The target was the bacterial pyruvoyl-dependent arginine decarboxylase AaxB.

Target sequence: MVIKTPTRFFLASGSAEGFSLLNAFDGALLASGVGDTNLVKMSSILPPGCKEIVAPPVPMPQGALVPVAYASLWSDVSGEVLSAAVAIGIPKDENRAGLIMEYAARTEEGIVVGQVKKMVEKGMEIRNRAIKEILSISTSHKVGTIGAVFAGVVLWE

Starting minibinder sequence: MLTLVVERRGNRLTATLEYEGDENPATVERESEDPDPELLLALYLQTITVTAKLKRGELTVTVDRDGEEREYVGDDDDIATVEVEQN

Here is the predicted structure of the unmutated complex.
Amino acid sequence: MVIKTPTRFFLASGSAEGFSLLNAFDGALLASGVGDTNLVKMSSILPPGCKEIVAPPVPMPQGALVPVAYASLWSDVSGEVLSAAVAIGIPKDENRAGLIMEYAARTEEGIVVGQVKKMVEKGMEIRNRAIKEILSISTSHKVGTIGAVFAGVVLWE
Amino acid sequence: MLTLVVERRGNRLTATLEYEGDENPATVERESEDPDPELLLALYLQTITVTAKLKRGELTVTVDRDGEEREYVGDDDDIATVEVEQN
């Protein structure tokens, strides 16, 4: 299958407890609005001129292949704080691609957001691209029994 | 009870959604050279959409729930707190 270059994106995040680690991750995807789709993990590139939208019409087509750049993490250690974040560096030159970075860790949300923003800054610096803006989404969850977090940039047609 | 806190610090807008009991389903942040930045946040399962704008120094927050839209203006133009009941 050939995936067309997306022209739109939206941010999504979610967390959940679950019966198993995979159930918790599944629940996090459901909470974020993409749980009945098949995610195709993308690395780090936002197409030039890609426009932010509010989440797609509800519900998303079940079983659709959805390109997402995302961070996720799970744990079965009660009391552990899980955080996930993604960030987008949008270049001043709109003819250039933007950069998406992803980070998740067992720590406070602010630390994870700070790290992922720095990753964007470094990646744009390597590319010699001036940043117009940085956009991020993050979530955190303190594990009850088995928990997971998810944050993503969902690319859409 | 879902609480939305929208805050501005300089050219940075942050929107945090919090449930009672210290859960944080989403924090969205936009830092921009645009003097009138806009920030979008959606809670898909709760059918809530939030738009935050800084226009001429005034923070305006629009909350759409199930197609019904409400507008809020920041208390001192830097912080808006909105409580939304959960279904």
């Amino acid at each position: 299958m050939v995936i067309k270059t997306p022209t739109r994106f939206f941010l999504a995040s979610g967390s959940a407890e679950g019966f198993s680690l995979l159930n918790a991750f599944d629940g996090a995807l459901l909470a974020s609005g993409v749980g009945d789709t098949n995610l195709v993990k993308m690395s780090s590139i936002l197409p030039p001129g890609c426009k932010e939208i509010v989440a797609p019409p509800v519900p998303m087509p079940q079983g659709a292949l959805v390109p997402v750049a995302y961070a996720s993490l799970w744990s079965d250690v009660s009391g552990e704080v899980l955080s996930a974040a993604v960030a987008i560096g949008i270049p001043k030159d709109e003819n250039r691609a933007g950069l998406i970075m992803e980070y998740a860790a067992r720590t406070e949300e602010g630390i994870v957001v700070g790290q992922v923003k720095k990753m964007v800054e470094k990646g744009m610096e390597i590319r010699n691209r001036a940043i117009k803006e940085i956009l991020s989404i993050s979530t955190s969850h303190k594990v009850g029994t088995i928990g997971a977090v998810f944050a993503g940039v969902v690319l859409w047609e | 009870m879902l609480t939305l806190v929208v805050e501005r610090r300089g050219n940075r807008l942050t929107a945090t959604l919090e449930y009672e009991g210290d859960e944080n389903p989403a924090t969205v942040e936009r830092e921009s050279e645009d003097p009138d930045p806009e920030l979008l946040l959606a809670l898909y399962l709760q059918t809530i959409t939030v738009t935050a704008k800084l226009k001429r120094g005034e923070l305006t927050v629009t909350v759409d729930r199930d197609g019904e839209e409400r507008e809020y203006v920041g208390d001192d133009d830097d912080i808006a707190t909105v409580e939304v009941e959960q279904n």

All structures and effects on binding described here were computed, and none has been tested by experiment.

## Variant 1: R30Y/T49L

The first variant carried R30Y/T49L, and its predicted binding was greatly diminished. In the starting binder, the strand residue Arg30 formed salt bridges with the target's Glu52 and Glu133 and lay against its Leu135. On another binder strand, Thr49 rested on the target's Val54.

The variant could not be placed reliably on the target, so its contacts were unknown. Removing a positive charge from between acidic side chains was a plausible cause, although the effect of T49L could not be separated. The starting design was retained.

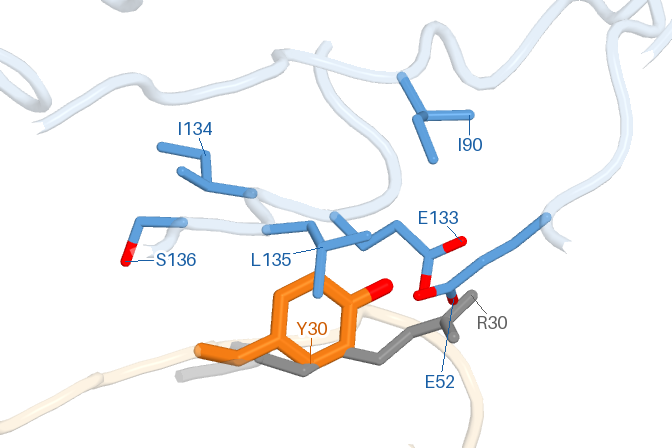
R30Y near target Glu52, Glu133 and Leu135, with the variant laid onto the earlier design's pose, the old side chain gray, the new one orange and target residues blue. Dashes in these pictures mark polar contacts in a single prediction; the text counts only contacts that most of the models share.

## Variant 2: L45F

The L45F variant was predicted to bind the target better. The binder's Leu45, on a strand, had only grazed Ala31 in a target helix. Phenylalanine touched that residue and the target's Ser13, both lightly, while the binder's Glu23 came to rest against target His141.

The larger, flatter ring may have filled the space beside these small residues more fully, though such light contacts were an incomplete explanation. L45F was carried forward in the best design so far.

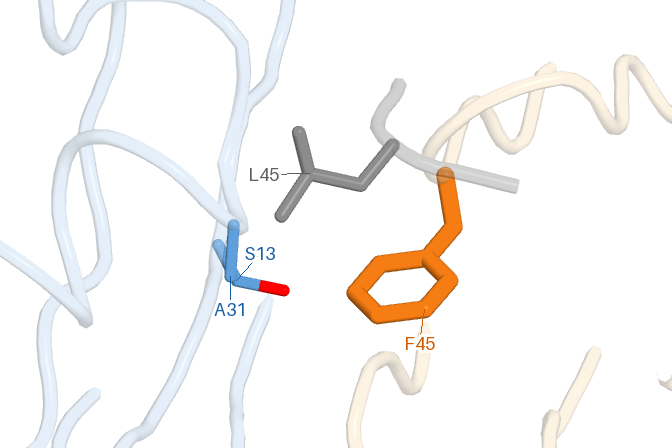
L45F beside target Ser13 and Ala31, with the old binder laid onto the new pose.

## Variant 3: E29Y

E29Y appeared to have little effect on predicted binding. The binder's Glu29 lay on a strand that paired with a target strand, forming a backbone hydrogen bond with target Ser136 and a salt bridge with target Lys117. Tyrosine kept the backbone bond and exchanged the salt bridge for packing against the target's Val113, Ile134 and Ser136. Nearby, the binder's Arg30 gained contact with target Glu133, and its Glu33 with target Lys92.

The new contacts seemingly offset the lost charge pair, suggesting that this site could accommodate either an acid or an aromatic ring. The mutation was not kept.

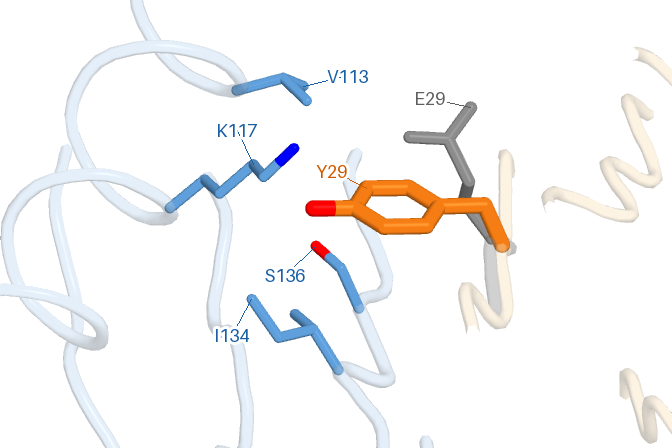
E29Y among target Val113, Lys117, Ile134 and Ser136.

## Variant 4: L40K/Y44I

Next, L40K/Y44I was examined, and binding was diminished in the model. Neither leucine nor lysine at binder position 40 made a lasting contact with the target. On the same strand, Tyr44 had lain against Ala55 and Pro56 in a target loop, whereas isoleucine only brushed Ala55. The packing between binder Glu23 and target His141 was also lost.

Aromatic rings stack well against proline, and the shorter, branched isoleucine probably could not cover the same surface. L40K might also have contributed. The L45F design remained the best so far.

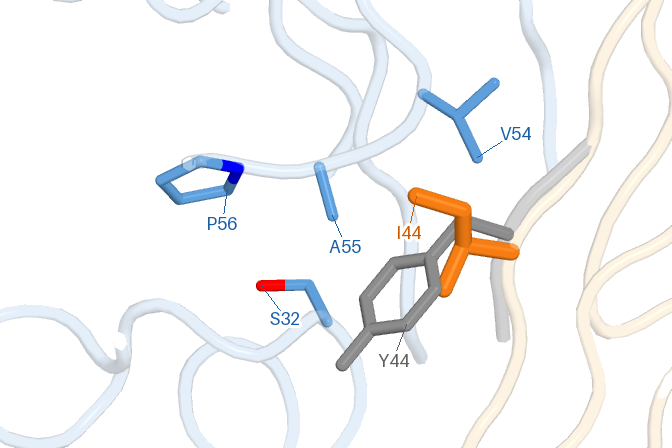
Y44I beside target Val54, Ala55 and Pro56.

## Variant 5: S32R/E38L

The S32R/E38L variant was expected to bind far worse. Ser32, on the binder's pairing strand, had made slight contact with the target's Lys132 and Glu133. Arginine lay against Glu133 and formed a salt bridge with it. Binder position 38, in a loop, had no persistent target contact before or after mutation.

These contacts did not explain the loss. Arginine may have crowded a site suited to a small residue, or leucine may have unsettled the binder's loop. Both mutations were discarded.

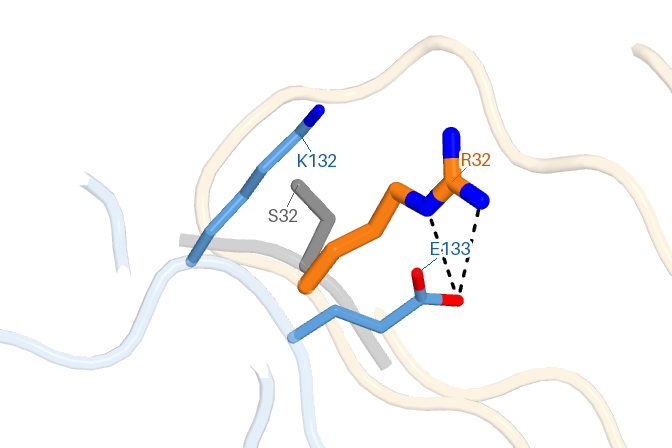
S32R next to target Lys132 and Glu133.

## Variant 6: E23K/Y44V

E23K/Y44V appeared to impair binding in the model. The binder's loop residue Glu23 had both packed against and hydrogen-bonded to target His141, but lysine merely skimmed the target's Ser15, Ser140 and His141. Valine at binder position 44 met target Val54 instead of Ala55 and Pro56.

The binder gained a backbone hydrogen bond from Asp22 to target Lys142 and a salt bridge from Glu33 to target Lys92. These apparently did not compensate for the lost packing, which involved both mutated sites. Neither mutation was retained.

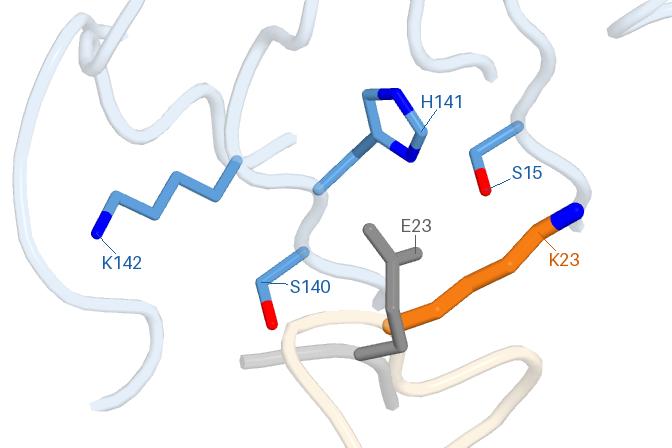
E23K near target Ser15, Ser140, His141 and Lys142.

## Variant 7: R12E/S32Y

With R12E/S32Y, computed binding was sharply diminished. The binder's strand residue Arg12 had sat near the like charge of target Lys117, and glutamate turned this into a salt bridge. Tyrosine at binder position 32 made only glancing contact with target Glu133.

Again, a new salt bridge was no guarantee of improvement. Both this variant and S32R/E38L put a large side chain in place of Ser32, which hinted at limited room there, although each carried a second mutation. The L45F design stayed in place.

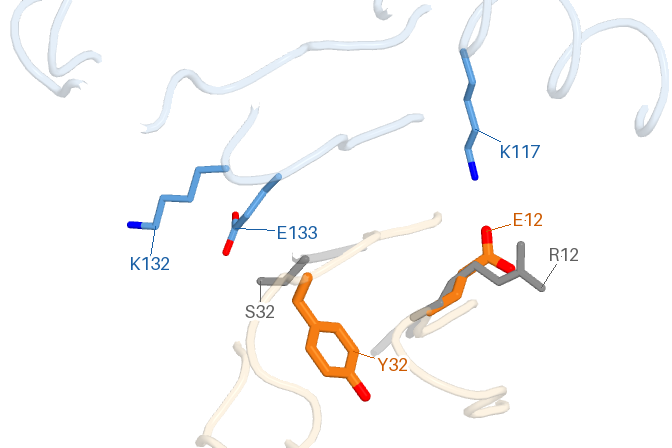
R12E/S32Y with target Lys117, Lys132 and Glu133.

## Variant 8: E23R/L40E

The E23R/L40E variant bound better, according to the prediction. Arginine at binder position 23 lost the hydrogen bond that glutamate had made to target His141 but still lay against that residue. The neighboring Asp22 gained a backbone hydrogen bond with target Lys142, and the binder's Glu33 gained packing and a salt bridge with target Lys92. Binder Glu40, like the leucine before it, had no stable target contact.

Arginine's flat guanidinium group can lie against a histidine ring, which may explain why it held a contact that lysine had barely made. An indirect benefit from L40E was also possible. Both mutations joined L45F in the best design so far.

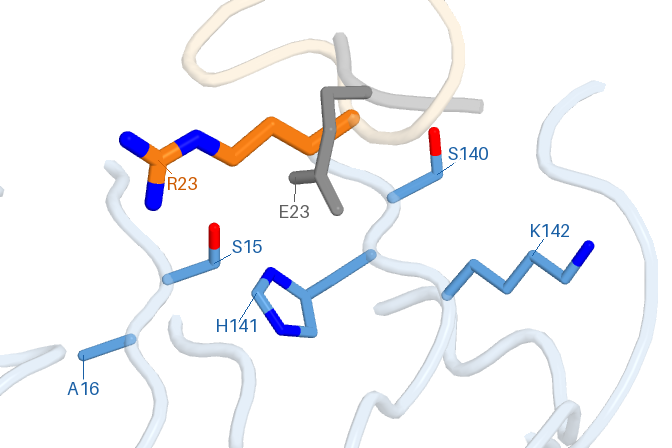
E23R near target Ser15, Ser140, His141 and Lys142.

## Variant 9: V28L

V28L appeared to weaken predicted binding. Both valine and leucine at this position on the binder's pairing strand rested against target Ile137. Elsewhere, however, binder Asp22 lost its backbone bond to target Lys142, Tyr44 lost contact with target Pro56, and Thr49 with target Val54.

Valine branches close to the backbone and favors strands. The longer leucine may have shifted the binder enough to loosen distant contacts. Val28 was kept.

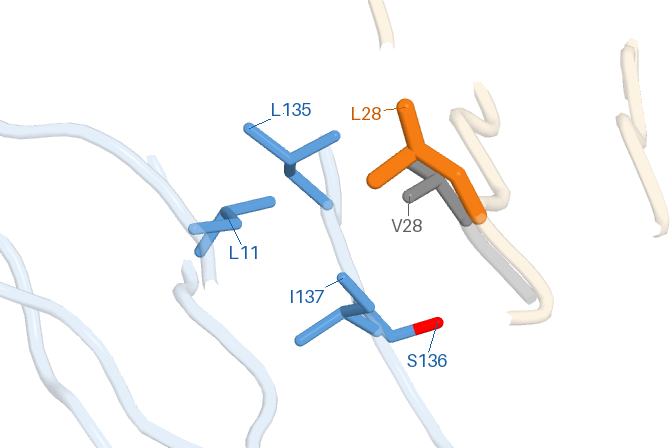
V28L beside target Leu11 and Ile137.

## Variant 10: Y44L

Y44L was then examined, and modeled binding was reduced. In the best design so far, Tyr44 spanned the target's Phe10, Ala55 and Pro56. Leucine retained only the contact with Ala55.

This single mutation isolated the contribution of position 44. Hydrophobic character alone was apparently insufficient, and the reach and flat face of the ring probably mattered. The tyrosine was retained.

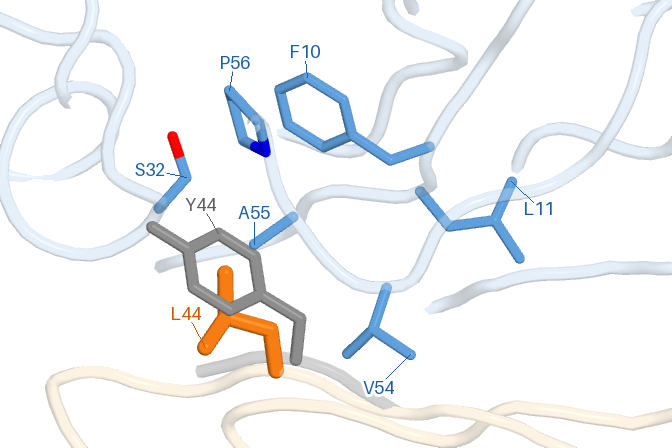
Y44L near target Phe10, Ala55 and Pro56.

## Variant 11: V28L/Y44N

The V28L/Y44N variant probably bound worse, as modeled. Binder Leu28 contacted target Leu11 as well as Ile137. Asn44 left the target's Phe10, Ala55 and Pro56 for Val54, while binder Thr49 lost its own contact with Val54.

A small polar amide seemed a poor match for this nonpolar patch, but V28L had already been unfavorable alone, so the loss could not be assigned to Y44N. Neither mutation was adopted.

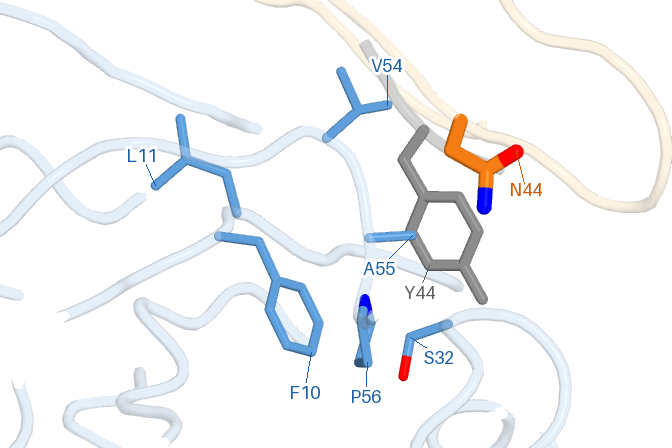
Y44N near target Phe10, Val54, Ala55 and Pro56.

## Variant 12: F45L

F45L appeared to impair predicted binding severely. The binder's Phe45 had lightly touched the target's Ser13, Gly14 and Ala31. Restoring leucine removed the contact with Gly14, and binder Asp22 lost its backbone bond to target Lys142.

The penalty was larger than these modest changes suggested, but its direction agreed with the earlier gain from L45F. The ring may have helped seat the binder as a whole. Phe45 was kept.

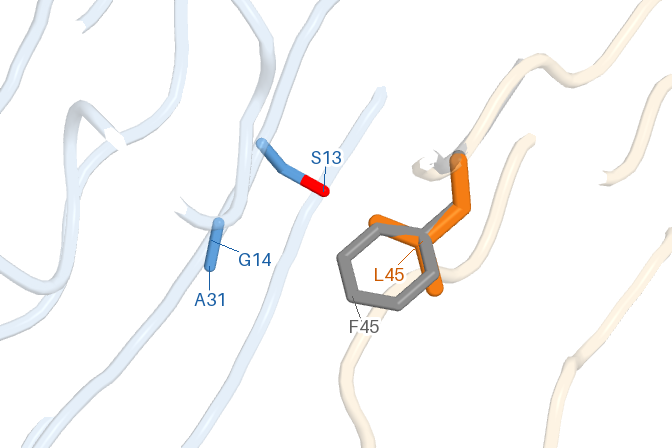
F45L beside target Ser13, Gly14 and Ala31.

## Variant 13: Y44I

Here Y44I was examined alone, and predicted binding was diminished. Isoleucine gave up the tyrosine's contacts with target Phe10, Ala55 and Pro56 and settled against Val54, which binder Thr49 no longer contacted.

Y44I was therefore unfavorable even without L40K. Like valine and asparagine at this position, isoleucine here met Val54 but seemed too short to span the wider patch. The best design so far was unchanged.

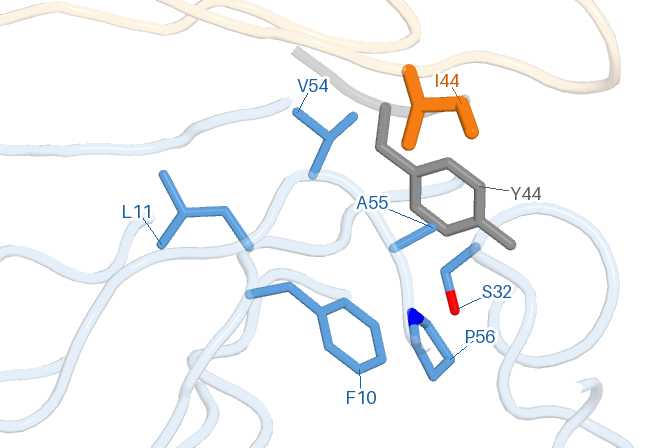
Y44I near target Phe10, Val54, Ala55 and Pro56.

## Variant 14: A26G

The A26G variant was predicted to bind worse. Alanine and glycine at this position on the binder's pairing strand made similar faint contacts with the target's Ser13, Ser138 and Thr139, but the preceding loop changed partners. Binder Arg23 left target His141 for a salt bridge with Glu109 and a backbone hydrogen bond to Thr139. Binder Asn24 lost its hydrogen bond to target Glu109, and Asp22 its backbone bond to target Lys142.

Glycine's flexibility may have allowed the loop to slip into a less favorable arrangement. Ala26 was retained.

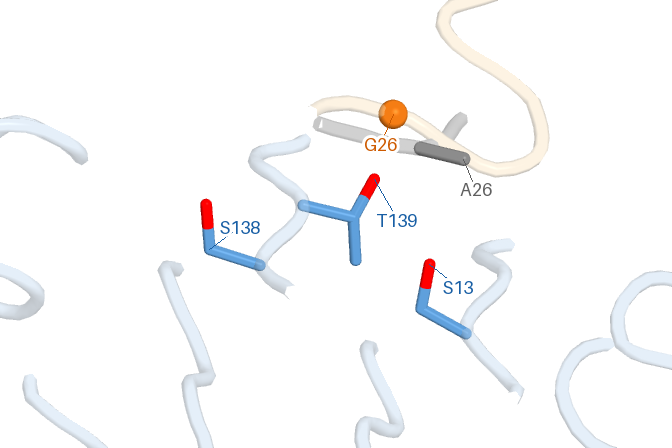
A26G beside target Ser13, Ser138 and Thr139.

## Variant 15: E33A/F45L

E33A/F45L appeared to reduce binding in the model. Glu33, in the loop following the binder's pairing strand, had lain against target Lys92 and Lys132 and formed a salt bridge with Lys92. Alanine preserved only the backbone hydrogen bond to Lys132. Binder Leu45 grazed just Ala31 of the target, Asp22 lost its bond to target Lys142, and Tyr44 gained contact with target Val54.

An acid suited the neighboring lysines chemically, but F45L alone had caused a larger loss, so this variant did not establish a cost for E33A. Both mutations were set aside.

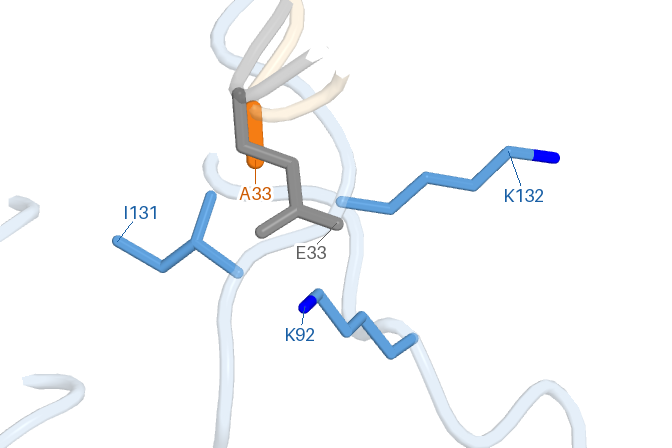
E33A near target Lys92, Ile131 and Lys132.

## Variant 16: L39Q

When L39Q was examined, computed binding was diminished. The binder's strand residue Leu39 had only brushed target Glu133, and glutamine made no sustained target contact. Binder Arg23 also lost its packing against target His141.

So slight a direct contact hardly explained the result. Leucine may instead have supported the binder's own fold, a role less suited to a polar side chain. The mutation was not kept.

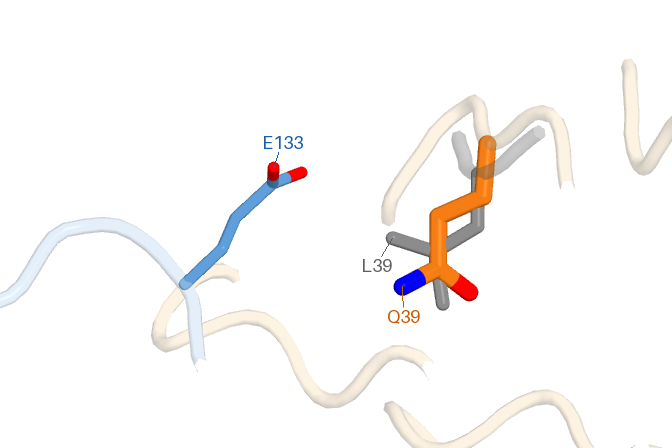
L39Q near target Glu133.

## The resulting design

The best design overall carried E23R/L40E/L45F. It was predicted to bind far better than the starting design, and its interface was modeled with confidence.

Final sequence: MLTLVVERRGNRLTATLEYEGDRNPATVERESEDPDPELELALYFQTITVTAKLKRGELTVTVDRDGEEREYVGDDDDIATVEVEQN

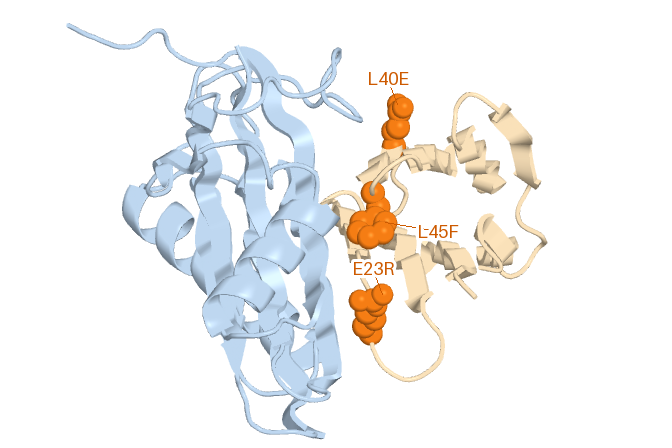
The whole final complex, with the target pale blue, the binder pale orange and the side chains that differ from the start shown as orange spheres.

## What the predictions favored

The predictions favored a binder whose residues 22 to 33 ran along the target strand from Lys142 to Lys132, held by backbone hydrogen bonds. Along this stretch, binder Arg23 lay against target His141, Asn24 and Thr27 hydrogen-bonded to target Glu109, and the compact Val28 met target Ile137. Complementary charges accompanied the pairing: binder Arg30 faced target Glu52 and Glu133, Glu29 and Glu31 faced target Lys117, and Glu33 faced target Lys92. Position 29 also tolerated tyrosine.

The clearest preference was for aromatic side chains at binder positions 44 and 45, with tyrosine spanning target Phe10, Ala55 and Pro56, and phenylalanine beside target Ser13, Gly14 and Ala31. Next to them, binder Ala42 and Thr49 covered target Val54.

The models disfavored smaller side chains in place of either ring, glycine at 26, leucine at 28 and glutamine at 39. Less certainly, because the evidence came from paired mutations, they argued against bulky residues at 32 and against removing Arg30. Added salt bridges did not by themselves ensure better predicted binding, and preserving the strand pairing and aromatic packing seemed the more dependable course.